The target is a FecR protein domain-containing protein from Alphaproteobacteria.

Target sequence: MRQMKSAVLVSVLALTAYAVWDESALARNYLNCLSKKVIIVDAPKGATSSSVEENFGFWIDEPTQIVTFADGRRLNVRRFDDYWISVASGDVSYELDRKNGNLTYAGSTMKDGVATTIIGAGRCTVAAAPAR

Starting minibinder sequence: MDDDDDDRRRRRRKERAERIVDRAGERLRYEIEGDRSGDDIFDLIIDTIEELAELFLEGGPDDSAEILRYFKELRRYFNLFSERQRRRRRR

Predicted structure:
């Protein structure tokens, strides 16, 4: 019933092959993005700009074409095909080239007399889902 | 009189911004068609936006909205050359 050393070796090889195949399939549902963002704050006292590096991700569900941030907030999908995923969150739009993982995003908001403009560019890759 | 000087300075900033974007577009073509890494291309894009930001922050709030317009133009160059290079490689 329970196999000897030969069965353990076969099970390890099968699990390794299965894990490689299944790991690739499982990882394709989460995209990890590494980017640089320029932030422009335009306030009554004056305007500033700065840049920061960002690491964030998207959950992408192919059958339903639902896209969310890592924290589960849903994005508004404008385009979802083999070449492009275009989504928006409020005033920020994201354009993902699915063939190379290139990402650009930009938008602006106004709050309490302060205009904030962001412009970012980066690359997204298929990654393992973050732990809860 | 001060309005005329401000208009002339704004025109010069826009002319400079157009040159910045056009040169960045030429550089993007060169980098994309040469199969350069994505990191080099994104550094070029961000450096260009930082240059535009420096230029337009001098002009105050009304000019700061122009940065987004020039970014969209730069993104158009990027998408155009990326699509063209993708087609070339599929042949």
């Amino acid at each position: 019933m329970r196999q000897m050393k030969s069965a353990v070796l076969v099970s390890v090889l099968a699990l390794t092959a299965y894990a490689v195949w299944d790991e690739s399939a499982l990882a394709r549902n989460y995209l990890n993005c590494l980017s640089k963002k320029v932030i422009i704050v335009d306030a009554p006292k004056g305007a500033t700009s700065s840049s920061v590096e960002e690491n964030f991700g998207f959950w992408i569900d192919e059958p339903t074409q639902i896209v969310t941030f890592a924290d589960g907030r849903r994005l508004n999908v404008r385009r979802f095909d083999d070449y492009w995923i275009s989504v928006a969150s409020g005033d920020v739009s994201y354009e993902l080239d699915r063939k190379n993982g290139n990402l650009t995003y930009a938008g602006s908001t106004m709050k309490d007399g302060v205009a904030t403009t962001i412009i970012g560019a980066g690359r997204c890759t298929v990654a393992a889902a973050p732990a809860r | 009189m001060d309005d005329d000087d401000d208009d002339r300075r704004r025109r010069r900033r826009k002319e400079r911004a157009e040159r910045i974007v056009d040169r960045a577009g030429e550089r993007l073509r060169y980098e994309i068609e040469g199969d350069r890494s994505g990191d080099d291309i994104f550094d070029l894009i961000i450096d260009t936006i930082e240059e535009l930001a420096e230029l337009f922050l001098e002009g105050g709030p009304d000019d700061s909205a122009e940065i987004l317009r020039y970014f969209k133009e730069l993104r158009r160059y990027f998408n155009l050359f990326s699509e063209r290079q993708r087609r070339r490689r599929r042949r």

All structures and effects on binding described here are computed predictions, and none has been tested experimentally.

## Proline 61

What does Pro61Asn do in the binder's helix 3? It is predicted to be neutral, so the starting design remains the parent sequence. Both residues only graze the target's Asp42, suggesting that little depends on this side chain.

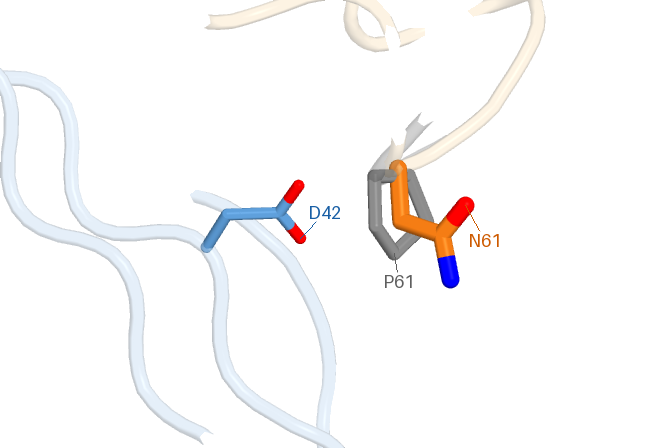
Pro61Asn near Asp42, with the old side chain in gray, the new one in orange and target residues in blue. Throughout, dashed lines are the polar contacts of just the one model drawn; the discussion ignores those that don't recur across predictions.

## Alanine 53 and leucine 57

How does a candidate with Ala53Glu and Leu57Met in helix 2 fare? The pair is predicted to be deleterious and is dropped. Glu53 keeps alanine's contact with the target's Ile40, reaches Val38 and hydrogen-bonds to Ser49, while Met57 preserves leucine's contacts with Ala47, Thr48 and Ser49. Placing a charge against nonpolar side chains may be costly, but neither mutation is isolated.

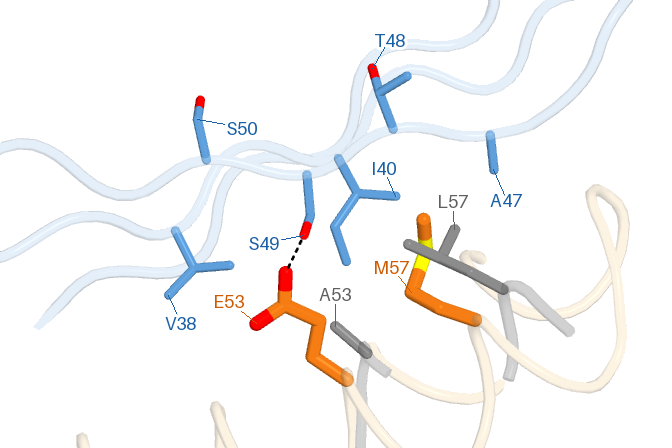
Ala53Glu and Leu57Met beside the target's Val38, Ile40 and Ala47 to Ser50.

## Arginine 75

What about Arg75Leu in helix 3? This is predicted to be strongly deleterious. Arg75 only brushes the target's Glu95 and Thr104, yet the leucine candidate cannot be placed reliably on the target. Such light contacts don't explain the loss, though leucine may be a poor match for these polar neighbors.

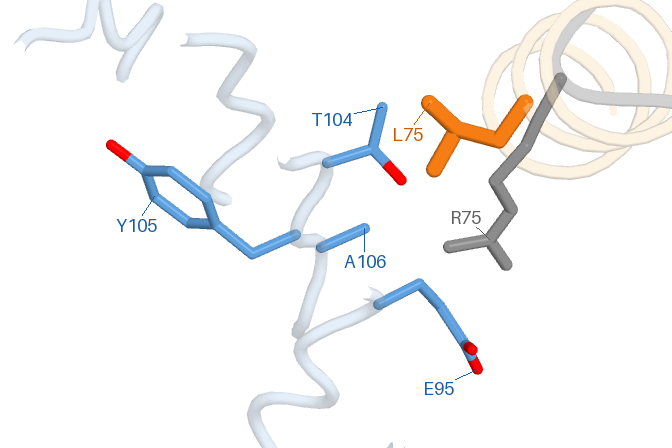
Arg75Leu near the target's Glu95, Thr104, Tyr105 and Ala106.

## Phenylalanine 42

Does Phe42Tyr in helix 2 make a difference? It is predicted to be beneficial, and this candidate becomes the parent sequence. Phenylalanine lies against the target's Asn102, Ala121, Gly122 and Arg123, whereas tyrosine rests on just Ala121 and Gly122. Elsewhere, the binder's Ile45 gains contact with Ala121, and its Phe71 with Thr104 and Tyr105. No hydrogen bond appears for the added hydroxyl, so the benefit may come from how the helices settle.

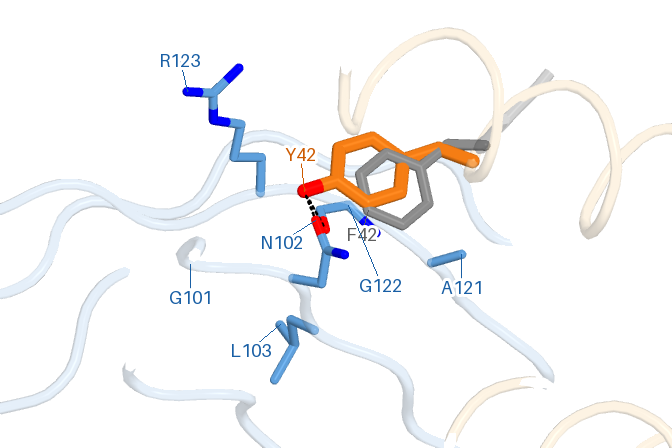
Phe42Tyr with the target's Asn102, Ala121, Gly122 and Arg123.

## Serine 64

What happens with Ser64Glu in helix 3? The model predicts a strongly deleterious effect. Serine hydrogen-bonds to the target's Asp42, and glutamate instead brings a negative charge up against that aspartate. Repulsion probably outweighs its new hydrogen bond to the target's Thr117.

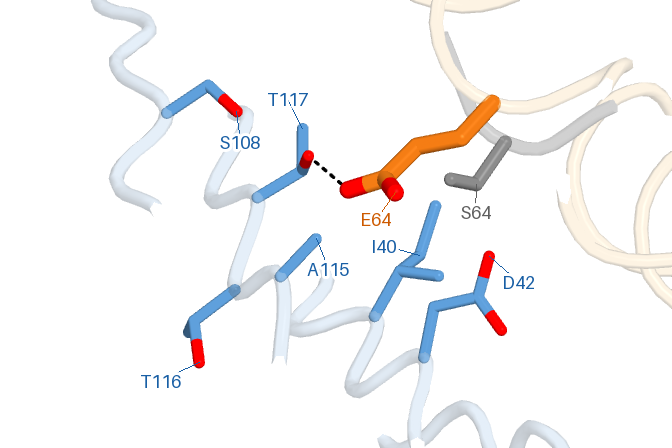
Ser64Glu near the target's Asp42 and Thr117.

## Leucine 57

How does Leu57Arg in helix 2 compare with the parent sequence? It is predicted to be deleterious. Leucine nestles against the target's Ala47 and Thr48, while arginine hardly reaches Ala47. A long, charged side chain seems to cover this shallow patch less well, and new hydrogen bonds from the binder's Ser64 don't compensate.

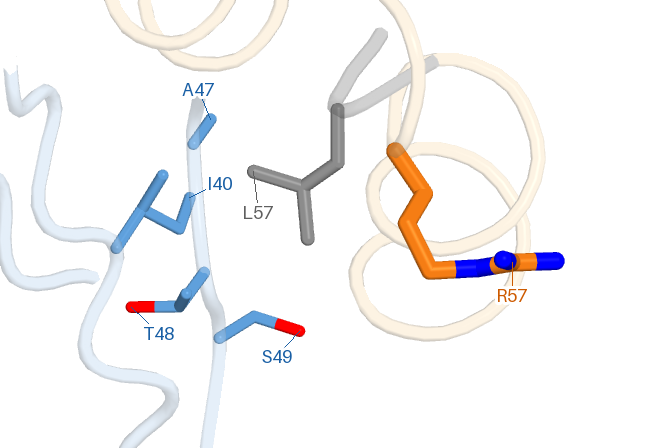
Leu57Arg beside the target's Ala47, Thr48 and Ser49.

## Isoleucine 46 and leucine 57

What if helix 2 carries both Ile46Met and Leu57Asn? Together they are predicted to be strongly deleterious, with no dependable binding arrangement. In the parent sequence, Ile46 meets the target's Lys36, Val38, Gly120 and Ala121, and Leu57 covers Ala47 and Thr48. Replacing these branched hydrophobic residues with a flexible one and a polar one could loosen either patch, or both.

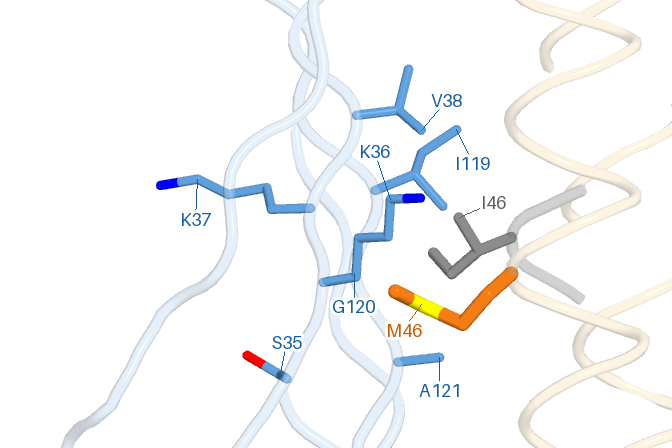
Ile46Met, laid onto the parent's pose, near the target's Lys36, Val38, Gly120 and Ala121.

## Arginine 86

Does Arg86Phe in helix 3 change anything? The prediction is neutral, and the parent sequence stands. Phenylalanine keeps arginine's contacts with the target's Tyr83 and Lys99 but gives up its salt bridge to Asp97, which appears dispensable. Meanwhile, the target's Lys36 switches salt-bridge partners from the binder's Glu50 to its Asp43.

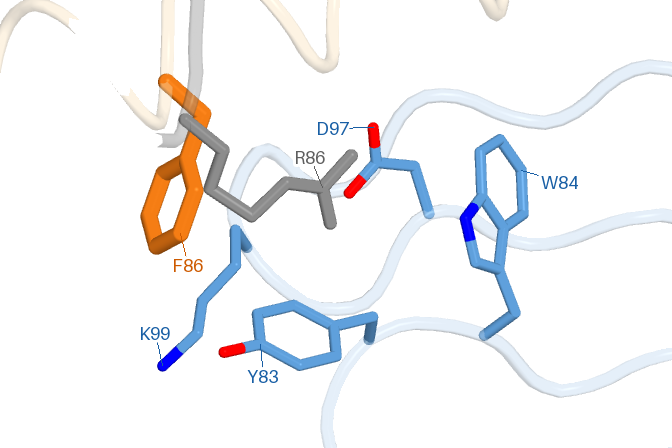
Arg86Phe among the target's Tyr83, Trp84, Asp97 and Lys99.

## Position 86 again

And Arg86Tyr? This mutation is predicted to be deleterious. Tyrosine still touches the target's Lys99 but loses both Tyr83 and the Asp97 salt bridge. The binder's Glu50 also loses its bridge to Lys36, this time without a replacement, and its Phe71 leaves Tyr105. Since phenylalanine does without Asp97, these other losses are the likelier cause.

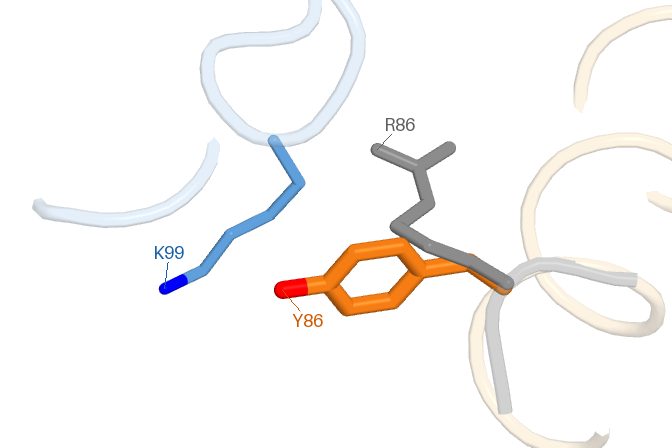
Arg86Tyr near the target's Lys99, with the old binder laid onto the new pose.

## Returning to leucine 57

What effect does Leu57Tyr have? A strongly deleterious one is predicted. The ring only skims the target's Ala47 and Thr48, where leucine sits snugly. The binder also loses contacts from Ala53 to Ile40, Glu50 to Lys36 and Phe71 to Thr104, suggesting that a poor fit here unsettles the wider interface.

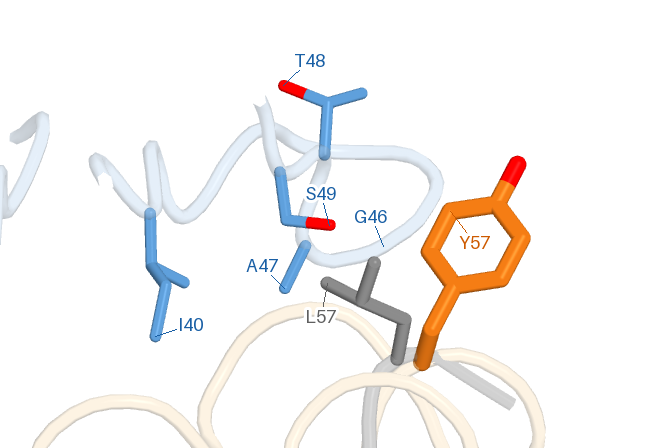
Leu57Tyr beside the target's Ile40, Ala47, Thr48 and Ser49.

## Isoleucine 49 and phenylalanine 78

What comes of pairing Ile49Leu in helix 2 with Phe78Tyr in helix 3? The combination is predicted to be strongly beneficial and becomes the new parent sequence. Leu49 retains isoleucine's contacts with the target's Val38 and Ile119 and adds Gly120. Where Phe78 touches the target's Asn102 and Thr104, Tyr78 lies against Trp84, Asp97 and Asn102 and hydrogen-bonds to the latter two. A ring tipped with a hydroxyl plausibly suits this mixed aromatic and polar site.

Elsewhere, the binder's Gly38 backbone gains a hydrogen bond to Asn102 and its Asp39 a salt bridge to Arg123, while its Ile46 loses some packing. Neither mutation can take the credit alone.

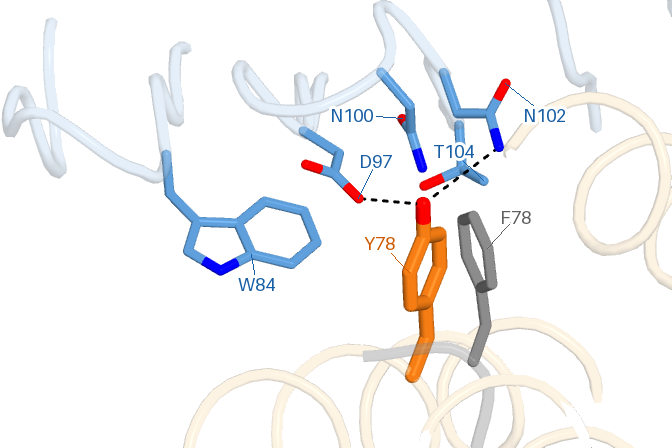
Phe78Tyr among the target's Trp84, Asp97, Asn102 and Thr104.

## Phenylalanine 56 and arginine 75

How do Phe56Val in helix 2 and Arg75Gln in helix 3 perform together? They are predicted to be neutral and are not kept. Val56 reaches the target's Ile40, whereas Phe56 has no consistent contact. In this parent sequence, Arg75 hydrogen-bonds to the target's Ser93 and Thr104 and forms a salt bridge with Glu95. Glutamine engages only Thr104, but bonds to its backbone too. Given the earlier leucine result, polarity may matter more than charge here, although Val56 could mask a loss.

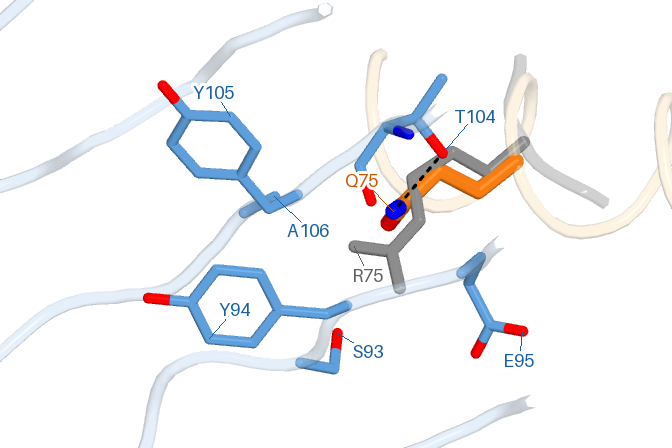
Arg75Gln near the target's Ser93, Glu95 and Thr104.

## Serine 64 again

What does Ser64Arg do? Its predicted effect is neutral, leaving the parent sequence unchanged. Arginine trades serine's hydrogen bond to the target's Asp42 for a salt bridge and also touches Ala47. A long side chain can evidently fit, which points to charge as glutamate's problem.

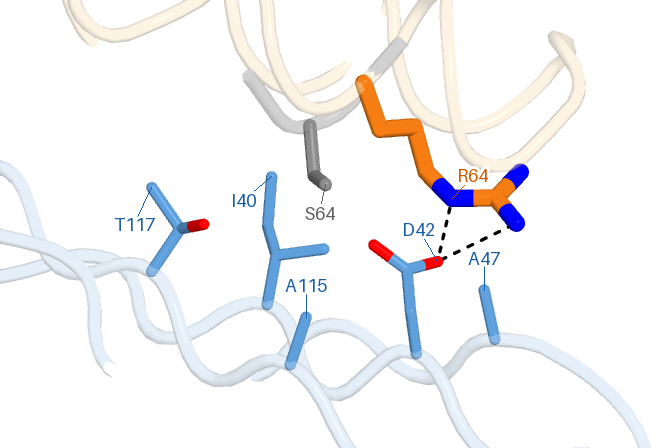
Ser64Arg beside the target's Asp42 and Ala47.

## Glutamate 83

Does Glu83Ala in helix 3 matter? It comes out neutral in the prediction and is not adopted. Glutamate makes only glancing contact with the target's Arg79, and alanine has no stable partner, so there is probably little to lose.

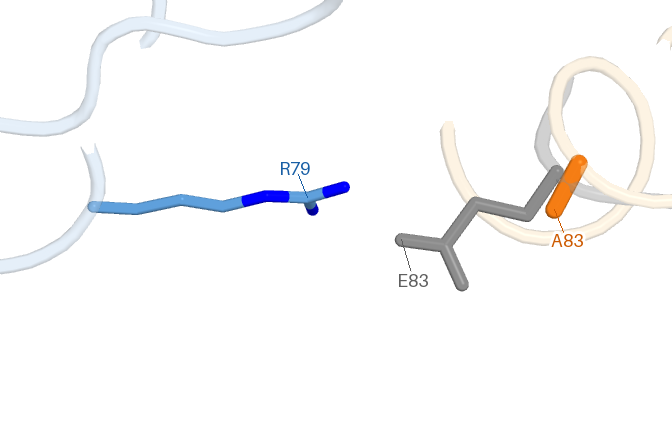
Glu83Ala near the target's Arg79.

## Phenylalanine 56

What about Phe56Tyr in helix 2? This too is predicted to be neutral, and phenylalanine stays. Neither ring makes lasting contact with the target, so the hydroxyl apparently has nothing to engage.

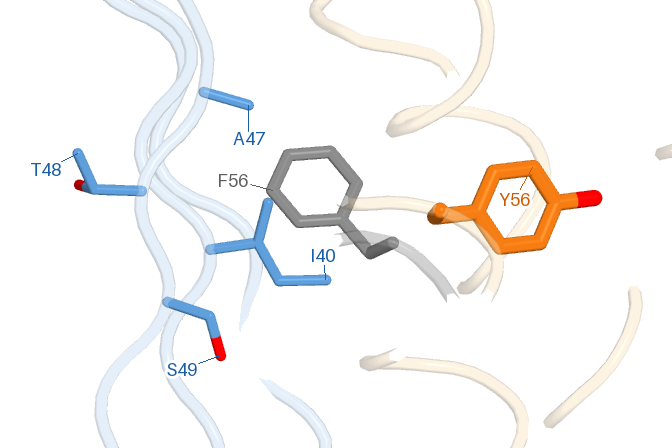
Phe56Tyr with the target's Ile40, Ala47, Thr48 and Ser49.

## Asparagine 79

How does Asn79Phe in helix 3 fare? The candidate is predicted to be neutral and is set aside. Phenylalanine keeps asparagine's contact with the target's Trp84 and adds the target's Arg79. Rings can stack favorably with both residues, but the extra contact brings no clear advantage.

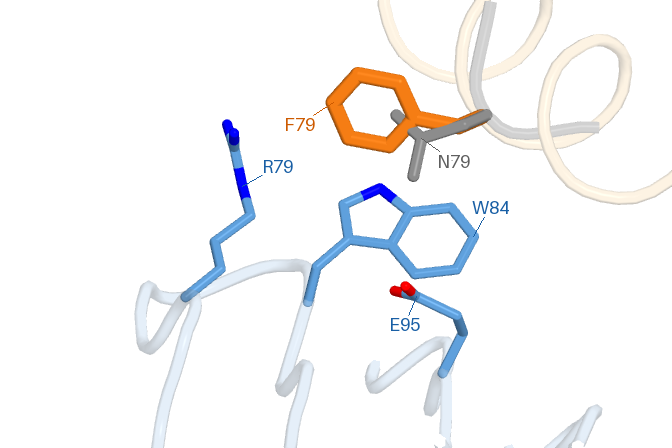
Asn79Phe beside the target's Arg79, Trp84 and Glu95.

## Leucine 49

What follows from Leu49Tyr in helix 2? The mutation is predicted to be strongly deleterious. Leucine fits against the target's Val38, Ile119 and Gly120, while tyrosine keeps only Ile119. This nonpolar patch accommodates isoleucine and leucine, but a larger, rigid ring with a polar tip probably cannot settle into it.

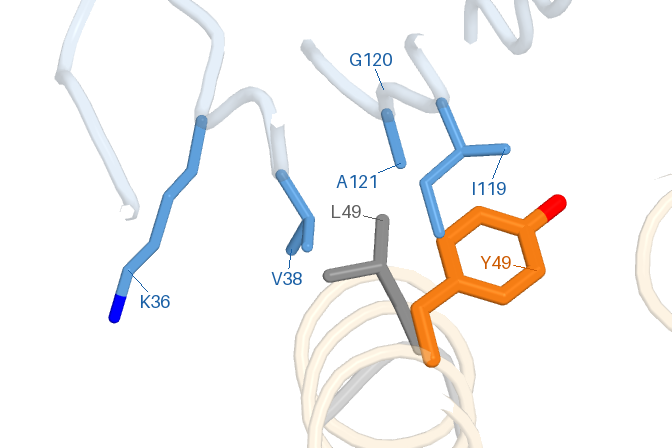
Leu49Tyr near the target's Val38, Ile119 and Gly120.

## Phenylalanine 56 and serine 64

What happens when Phe56His in helix 2 joins Ser64Gly in helix 3? A neutral result is predicted, so neither is carried forward. Unlike phenylalanine, His56 touches the target's Ile40 and hydrogen-bonds to Asp42. Gly64 bonds to that same aspartate through its backbone, in place of serine's bond. Asp42 thus keeps polar partners, which may explain the even trade.

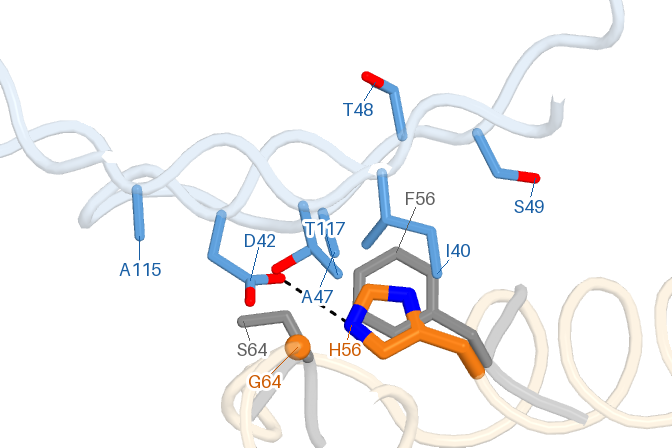
Phe56His and Ser64Gly around the target's Ile40 and Asp42.

## Glycine 38

What is the effect of Gly38Tyr in helix 2? It is predicted to be strongly deleterious. Glycine's backbone hydrogen-bonds to the target's Asn102, and tyrosine loses that bond, leaning instead on the loop residues Lys99 and Asn100. The bulky ring likely prevents the backbone from approaching closely.

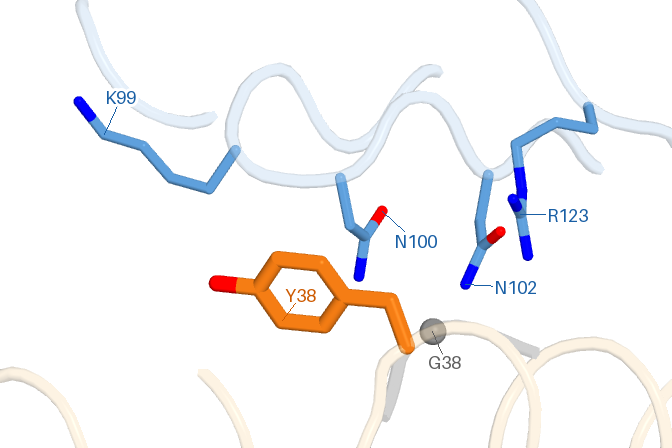
Gly38Tyr near the target's Lys99, Asn100 and Asn102.

## What the predictions favor

The best design carries Phe42Tyr, Ile49Leu and Phe78Tyr. It is predicted to be a large improvement on the start, with a confidently modeled interface.

Final sequence: MDDDDDDRRRRRRKERAERIVDRAGERLRYEIEGDRSGDDIYDLIIDTLEELAELFLEGGPDDSAEILRYFKELRRYYNLFSERQRRRRRR

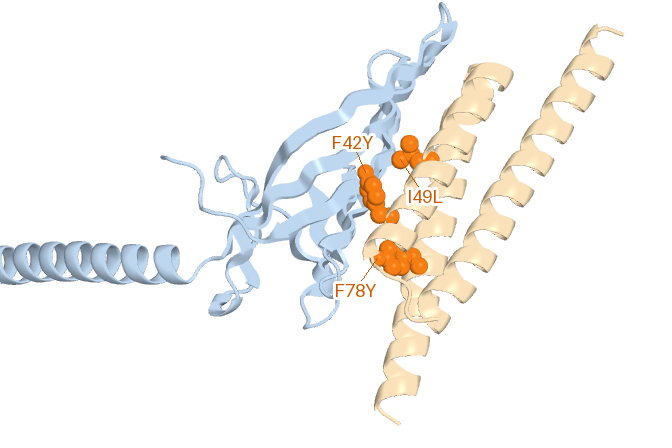
The final complex, with the target in pale blue, the binder in pale orange and side chains that differ from the start as orange spheres.

The predictions favor a hydrophobic center against the target's strands around Val38, Ile40 and Ile119, supplied by binder residues including Leu49, Ala53, Ile67 and Phe71. Branched aliphatic side chains at binder positions 46, 49 and 57 look worth keeping. Tyrosine at 49 or 57 and arginine at 57 are disfavored.

Around that center, the models favor tyrosine at binder position 42, against the target's Ala121 and Gly122. They also support Tyr78 bonding to the target's Asp97 and Asn102, though it is only tested alongside Leu49. Binder position 75 appears to need a polar side chain facing the target's Thr104, and position 38 is best left as glycine. At position 64, hydrogen bonding or a positive charge suits the target's Asp42, while a negative charge should be avoided.

Binder positions 56, 61, 79 and 83 tolerate the substitutions tried, and 86 accepts phenylalanine but not tyrosine. Added contacts at these edges bring no predicted gain in binding.